Client: The target is a DUF429 domain-containing protein from Chloroflexota: MLFSSAAFIGIDPTAGRSPFTFAALDDERNLIALAEGELEDALTFIGNFPSAWVAVNAPARVNTGLERKRLEKETLTAHPLRGADLRLAERDLRERGISVSPTPSRVEACAGWVQMGFTLYKRLEKMGFKPYPTEAANCVWLETHPHACFCALLGQVPLPKPTLEGRLQRQVVLYDAGLRIKDPMDFFEEITRRRLRLGMMPMELIYPPDQLDALAAAHTAWMAAKRPDETMRLGAQEEGFITLPTRELKGKY

The starting minibinder is: SLLKEVVRYLFKYVFLGRSEKFKKRLEKLYELAKEEYKKAKDKEDKEYYKFVAELAEERIKIIS

A model of the two together, with the target as the first chain:
Amino acid sequence: MLFSSAAFIGIDPTAGRSPFTFAALDDERNLIALAEGELEDALTFIGNFPSAWVAVNAPARVNTGLERKRLEKETLTAHPLRGADLRLAERDLRERGISVSPTPSRVEACAGWVQMGFTLYKRLEKMGFKPYPTEAANCVWLETHPHACFCALLGQVPLPKPTLEGRLQRQVVLYDAGLRIKDPMDFFEEITRRRLRLGMMPMELIYPPDQLDALAAAHTAWMAAKRPDETMRLGAQEEGFITLPTRELKGKY
Amino acid sequence: SLLKEVVRYLFKYVFLGRSEKFKKRLEKLYELAKEEYKKAKDKEDKEYYKFVAELAEERIKIIS
């Protein structure tokens, strides 16, 4: 009864036993799922929705050499230049001070989590999903970059992802952005009420890092669908656009 | 104390919310800390709750 006509899903491929973390929001950004699993678990979950927008934290395409060609026009060397292994979107992020991994030109050279991302994109395409931007499609996929999302939402480089303060920072900004998730102020209220010693922090009130990344991706999917004029895309279609839930980025972070 | 230092760090450096929703939650935290201060029986507890109230008040002023 409470299923929306659409789901807005963020997927964070990682390495390990349950390599896909996924989050789902409805039209009002209520959290309707937050889970970990195998590729088939994620695909089965996605397949339950007649309409779905899926944002993935992994490159949509291999490096096609666009940045290398740009650098070669500006220099006299054809050898690898610093940054020549970046997709245009990745170079744009790095010029702004936002850390991003380069994407190799061959699938076999990519890290395992990147290859799992490519597999996910291929499976979504077989299910009829169309790459964003698109018109009038019920099922859409897009690439996003949660670290860049958090830079944009915070207006600064966030604190390190695995730390409590970094997790709090991320959860605060997502909650403030309008996601109907656990209120991070409950953490501060609880440490006040309990008179907590350092080792007894109510850590269950703060999402783990991979879940926060999936939530940021889910929010980006929602923004692309509902508020496209408040989003931006970096890069080129040949290498995949990175979509971010902001109209603009600072020149430097 | 070490707990105060951790709470100040977490509160001051990571709390970036500026929405009216966050302001209301800060005000609630401030009132909670004041209530606990009044109820506290020992000096260390009173000092801790006063500290929390002051942190919340400081943040409320910043985002006002």
């Amino acid at each position: 009864m409470l299923f929306s006509s659409a789901a807005f899903i963020g997927i964070d491929p990682t390495a390990g036993r349950s390599p896909f973390t996924f989050a789902a929001l409805d039209d009002e950004r209520n959290l309707i799922a937050l889970a970990e699993g195998e590729l088939e678990d994620a695909l089965t979950f996605i397949g339950n929705f007649p309409s779905a927008w899926v944002a993935v934290n992994a490159p949509a395409r291999v490096n096609t050499g666009l940045e290398r060609k740009r650098l070669e026009k500006e220099t006299l060397t054809a050898h690898p230049l610093r940054g020549a292994d970046l997709r245009l979107a990745e170079r744009d992020l790095r010029e702004r001070g936002i850390s991003v991994s380069p994407t190799p030109s061959r699938v076999e050279a990519c890290a395992g989590w990147v290859q799992m991302g490519f597999t996910l994109y291929k499976r979504l395409e077989k299910m009829g999903f169309k790459p964003y931007p698109t018109e009038a499609a019920n099922c859409v996929w897009l690439e996003t970059h949660p670290h860049a999302c958090f830079c944009a939402l915070l207006g600064q480089v966030p604190l390190p992802k695995p730390t409590l303060e970094g997790r709090l920072q991320r959860q605060v900004v997502l909650y403030d952005a309008g996601l109907r998730i656990k209120d991070p102020m409950d953490f501060f209220e609880e440490i006040t009420r309990r008179r907590l010693r350092l080792g007894m922090m109510p850590m269950e009130l703060i999402y783990p890092p991979d879940q926060l990344d999936a939530l940021a991706a889910a929010h980006t999917a929602w923004m692309a669908a509902k508020r496209p004029d408040e989003t931006m895309r970096l890069g080129a279609q040949e290498e995949g656009f990175i979509t971010l839930p902001t109209r603009e980025l600072k020149g430097k972070y | 104390s070490l707990l105060k230092e951790v709470v100040r760090y977490l509160f001051k450096y990571v709390f970036l919310g500026r929405s009216e929703k966050f302001k209301k939650r800060l005000e609630k935290l401030y009132e909670l800390a004041k209530e606990e201060y009044k109820k506290a029986k020992d000096k260390e507890d009173k000092e801790y709750y006063k500290f929390v109230a002051e942190l919340a008040e400081e943040r409320i002023k910043i985002i006002s």

Consultant: All structures and outcomes here are computed predictions, not binding measurements.

Client: What does R25M do in the binder's second helix?

Consultant: Arg25 has no assignable contacts, since the starting design has no reliable placement on the target. With methionine, predicted affinity falls. The placement stays uncertain, so contacts cannot tell us whether the lost positive charge is responsible.

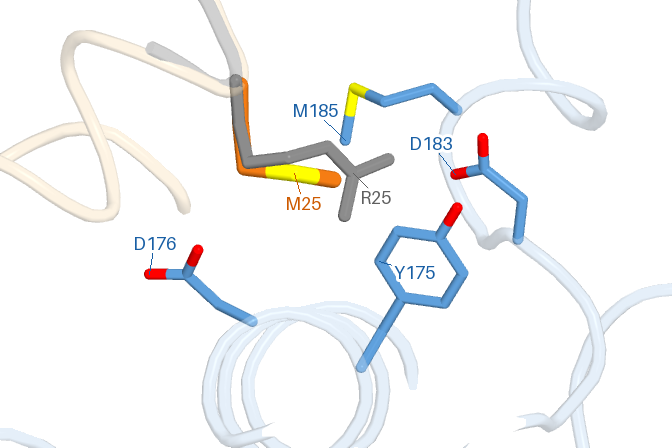
R25M near target Tyr175, Asp176, Asp183 and Met185, with the old binder laid onto the new pose, the old side chain gray, the new one orange and target residues blue. In every panel, a dashed line is a polar contact in that particular model; only those that persist from model to model count as bonds in the text.

Client: And L16Y, in the binder's loop?

Consultant: Leu16 likewise has no dependable partner. The variant ranks lower, and the start remains the running best. The bulkier aromatic side chain brings no settled pose, leaving the decline unexplained.

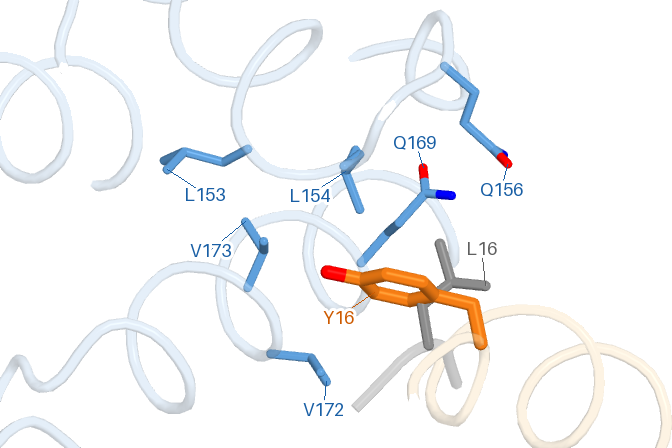
L16Y with target Leu153, Leu154, Gln156, Gln169, Val172 and Val173.

Client: What about L29M, in the second helix?

Consultant: What Leu29 touches is also uncertain. Predicted affinity is essentially unchanged, and the mutation is not kept. A more flexible hydrophobic side chain leaves the docking unresolved.

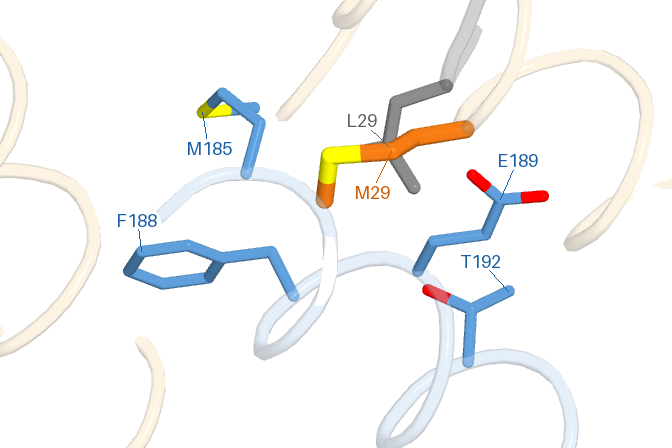
L29M with target Met185, Phe188, Glu189 and Thr192.

Client: How does L26F fare, in the same helix?

Consultant: Leu26 has no contacts I can trust. Predicted affinity rises, making this the running best. The binder now adopts a defined pose, with its Phe26 against target Met185. Aromatic rings pair well with methionine's polarizable sulfur, which may help seat the helix.

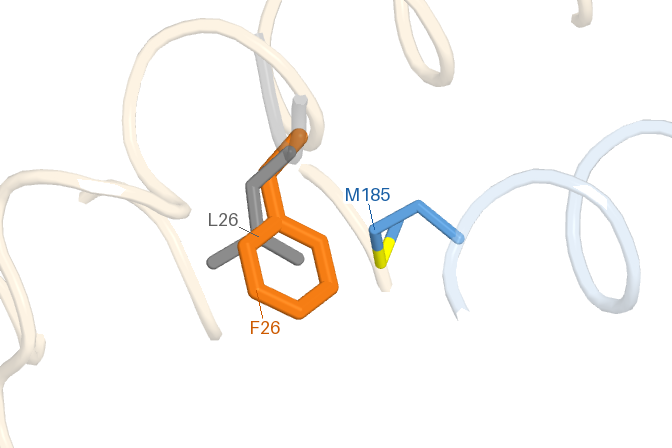
L26F with target Met185.

Client: Suppose we add F11W, in the first helix.

Consultant: Phe11 rests against target Phe188. Tryptophan is expected to hurt badly. The binder loses its defined pose, perhaps because the larger double ring cannot fit where phenylalanine does.

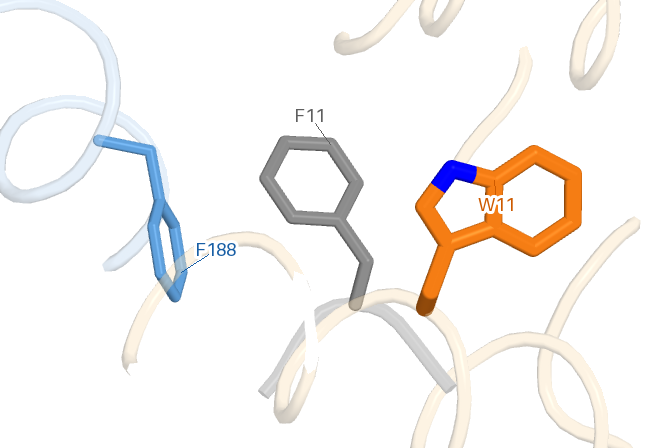
F11W with target Phe188.

Client: What happens with L29I, now that Phe26 is in the binder?

Consultant: In this background, Leu29 lies against target Phe188 and Glu189. The variant ranks higher, so L26F/L29I becomes the running best. Ile29 keeps both partners and adds target Thr192, suggesting that its branching suits this patch. Elsewhere, binder Leu10 gains target Phe187, although some contacts go, including binder Ser19's hydrogen bond to target Asp176. The earlier methionine variant lacks Phe26, so it is not a direct comparison.

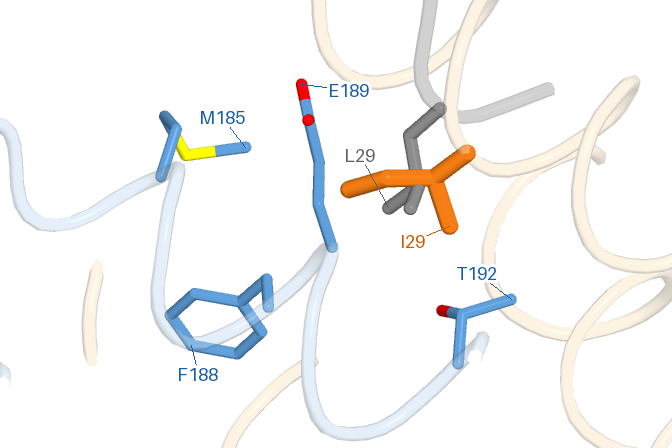
L29I with target Met185, Phe188, Glu189 and Thr192.

Client: And F51L, in the third helix?

Consultant: Phe51 makes no consistent contact with the target. Predicted affinity increases sharply, and L26F/L29I/F51L is now the running best. Leu51 has no lasting target partner either. However, the backbones of binder Arg18 and Ser19, along with the serine side chain, now hydrogen-bond to target Asp176, while binder Leu10 loses some packing. The effect is presumably indirect: a smaller side chain may let the helices settle differently and reposition the loop.

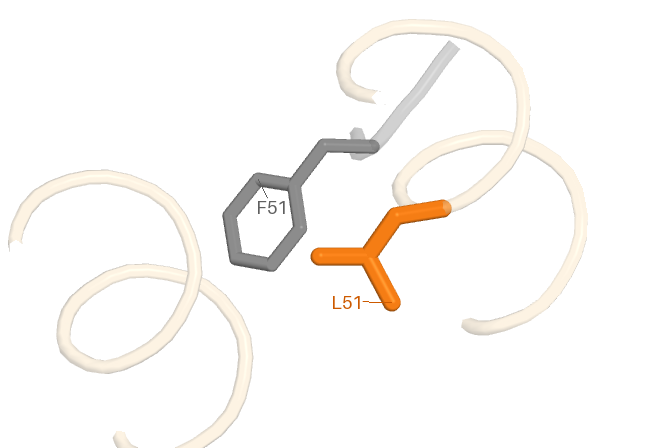
F51L, with no target residue near enough to draw.

Client: What does Y49E do in that helix?

Consultant: Tyr49 only grazes target Thr192 and Arg194. This variant is far inferior by the score. Glu49 just brushes Thr192 and forms no salt bridge with Arg194. Binder Leu10 loses target Phe187, and binder Val14 and Leu16 lose target Gln169. The tyrosine may support the binder's shape in a way a charged glutamate cannot.

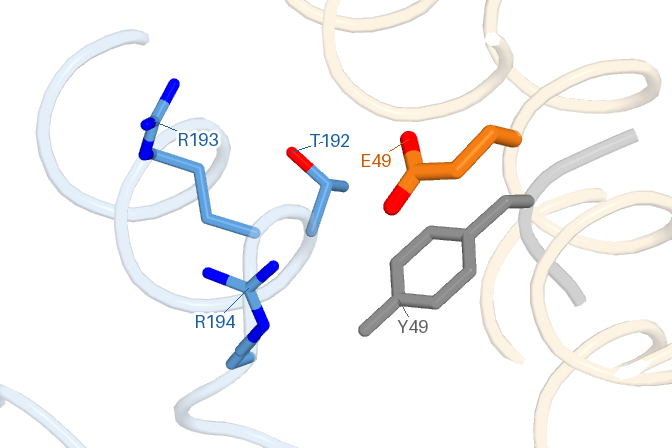
Y49E with target Thr192, Arg193 and Arg194.

Client: How about F22Y, in the second helix?

Consultant: Phe22 nestles against target Tyr175, Asp176 and Met185. Predicted affinity falls steeply. Tyr22 hydrogen-bonds to the backbone of target Val172 but leaves Tyr175, and the binder's loop loses its backbone bonds to Asp176. Accommodating the hydroxyl probably shifts a snug interface, at a cost that the new contacts do not repay.

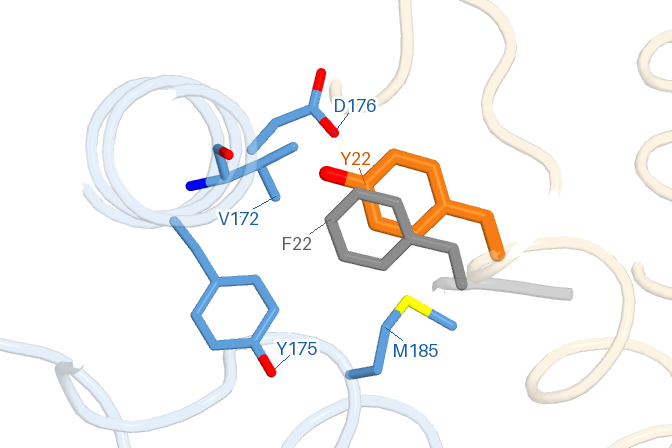
F22Y with target Val172, Tyr175, Asp176 and Met185.

Client: What comes of S19F, in the loop?

Consultant: Ser19 hydrogen-bonds to target Asp176 through both backbone and side chain. The variant ranks much lower. No reliable pose remains, plausibly because phenylalanine removes the hydroxyl and puts a bulky nonpolar ring beside a carboxylate.

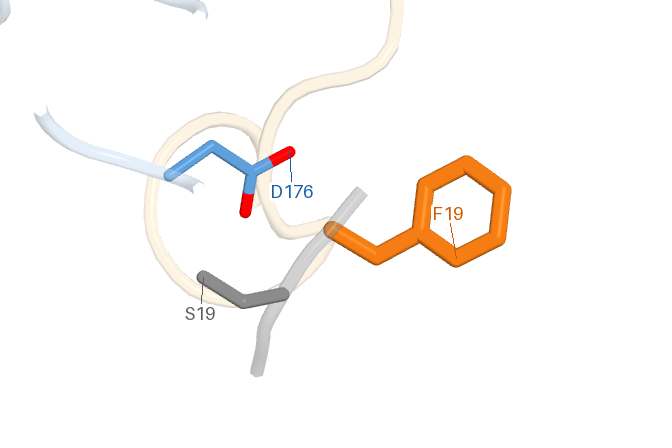
S19F laid onto the earlier design's pose, with target Asp176.

Client: And S19W?

Consultant: It replaces the same serine, bonded to target Asp176. Predicted affinity decreases greatly. Again the binder cannot be placed with confidence. Tryptophan can donate a hydrogen bond, so the two variants together suggest that this spot needs small size as well as polarity.

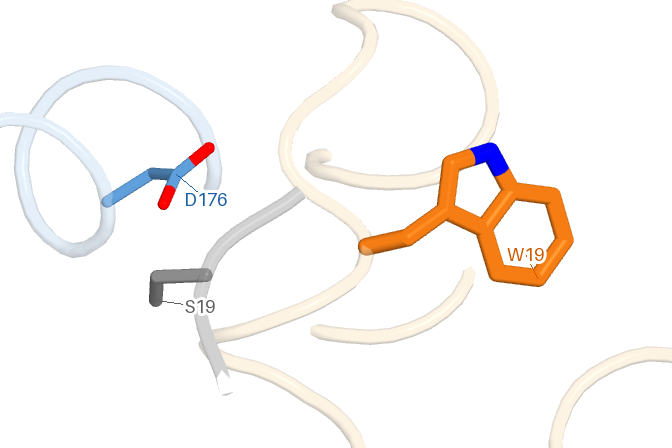
S19W laid onto the earlier design's pose, with target Asp176.

Client: What about G17R, also in the loop?

Consultant: Gly17 makes only glancing contact with target Val172 and Asp176. Arginine is expected to hurt considerably. It reaches target Leu154 and hydrogen-bonds to the backbone of target Leu153, but the loop gives up its backbone bonds to Asp176, and binder Leu16 leaves target Gln169. Glycine may permit a turn that a residue with a side chain strains.

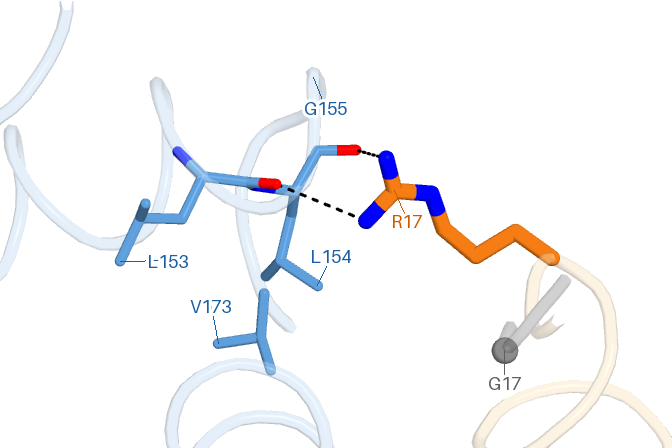
G17R with target Leu153, Leu154, Gly155 and Val173, the old binder laid onto the new pose.

Client: How does K28A do, in the second helix?

Consultant: Lys28 lies along target Glu189 and forms a salt bridge with it, though it is also near the like charge of target Arg193. The variant ranks far lower. Its placement becomes uncertain, suggesting that the lost charge pairing and packing outweigh any relief from repulsion.

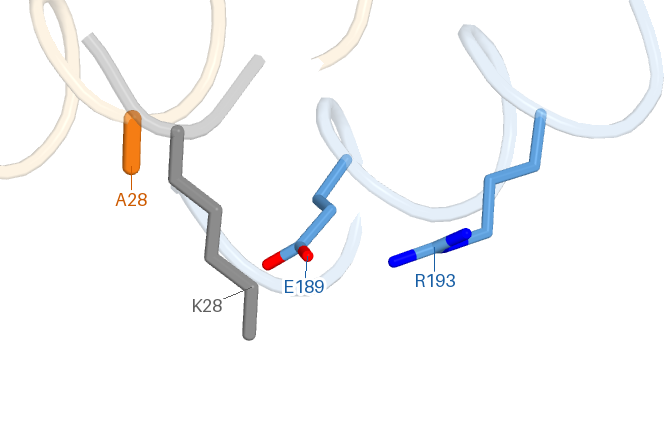
K28A with target Glu189 and Arg193.

Client: Back in the first helix, what does F11L do?

Consultant: Phe11 still sits against target Phe188. Predicted affinity falls a long way. Leu11 keeps that partner, but binder Leu16, Lys21 and Ile29 lose contacts with target Gln169, Tyr175 and Thr192, respectively. Taken with tryptophan, this suggests that phenylalanine's particular size and flat shape matter more than hydrophobicity alone.

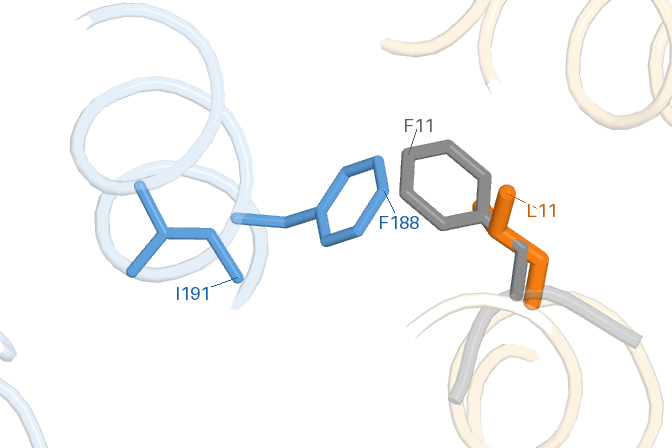
F11L with target Phe188 and Ile191.

Client: And K28R?

Consultant: Lys28, as before, pairs with target Glu189 near target Arg193. The variant ranks about level, so the running best stands. Arg28 preserves the salt bridge, which, given the alanine result, points to positive charge as the useful feature. The loop's backbone bonds to target Asp176 disappear, perhaps offset by binder Leu10 gaining target Leu164, Leu168 and Phe188.

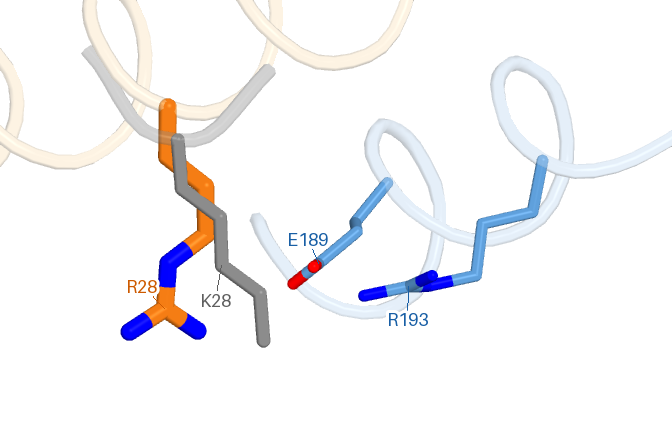
K28R with target Glu189 and Arg193.

Client: What about K21M, early in the second helix?

Consultant: Lys21 leans on target Tyr175 and hydrogen-bonds to its backbone. Predicted affinity hardly moves, and the mutation is not carried forward. Met21 loses that bond but touches target Tyr175 and Asp176, so packing may suffice here. Again binder Leu10 gains contacts as the loop's backbone bonds go, so losing those bonds need not be costly by itself.

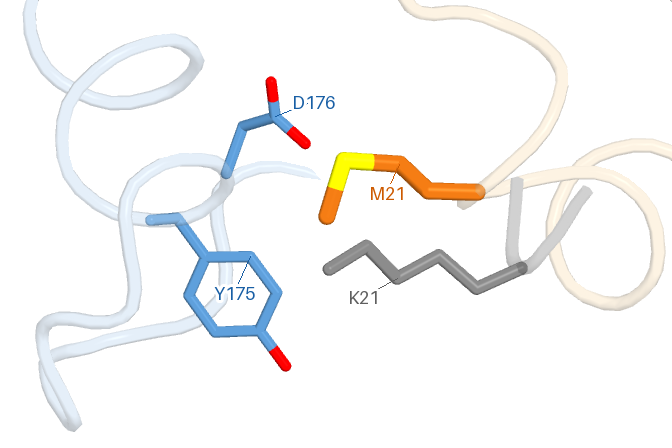
K21M with target Tyr175 and Asp176, the old binder laid onto the new pose.

Client: Which design ranks highest overall?

Consultant: L26F/L29I/F51L, with predicted affinity far above the start: SLLKEVVRYLFKYVFLGRSEKFKKRFEKIYELAKEEYKKAKDKEDKEYYKLVAELAEERIKIIS

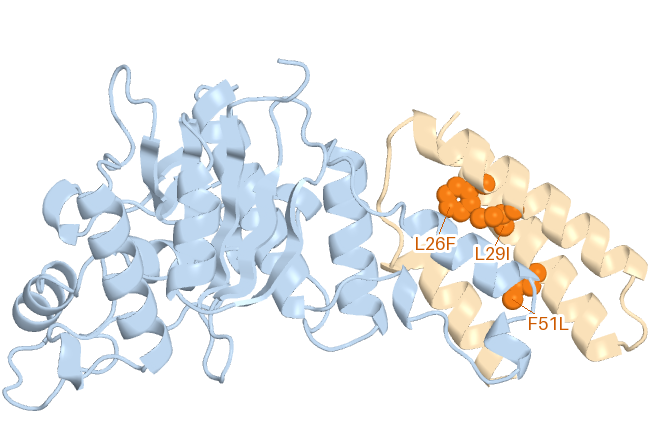
The final complex, with the target pale blue, the binder pale orange and side chains that differ from the start as orange spheres.

Client: What does this target want from a binder?

Consultant: The predictions favor a closely fitted hydrophobic center. Binder Phe11, Phe15, Phe22, Phe26 and Ile29 cover the patch around target Met185 and Phe188, while binder Val14 meets target Leu159 and Leu168.

Around that center, they favor a small hydrogen-bonding residue at binder position 19 for target Asp176, and lysine or arginine at 28 for target Glu189. Binder Arg25 forms salt bridges with target Asp183, Asp186 and Glu189. The binder's Gly17, Tyr49 and Leu51 are preferred despite little direct contact, and position 21 accepts lysine or methionine.

They argue against bulky residues at binder positions 17 and 19, resizing Phe11, adding a hydroxyl to Phe22, trimming Lys28 to alanine and placing glutamate at 49. A new hydrogen bond is not expected to help if making it disturbs the surrounding fit.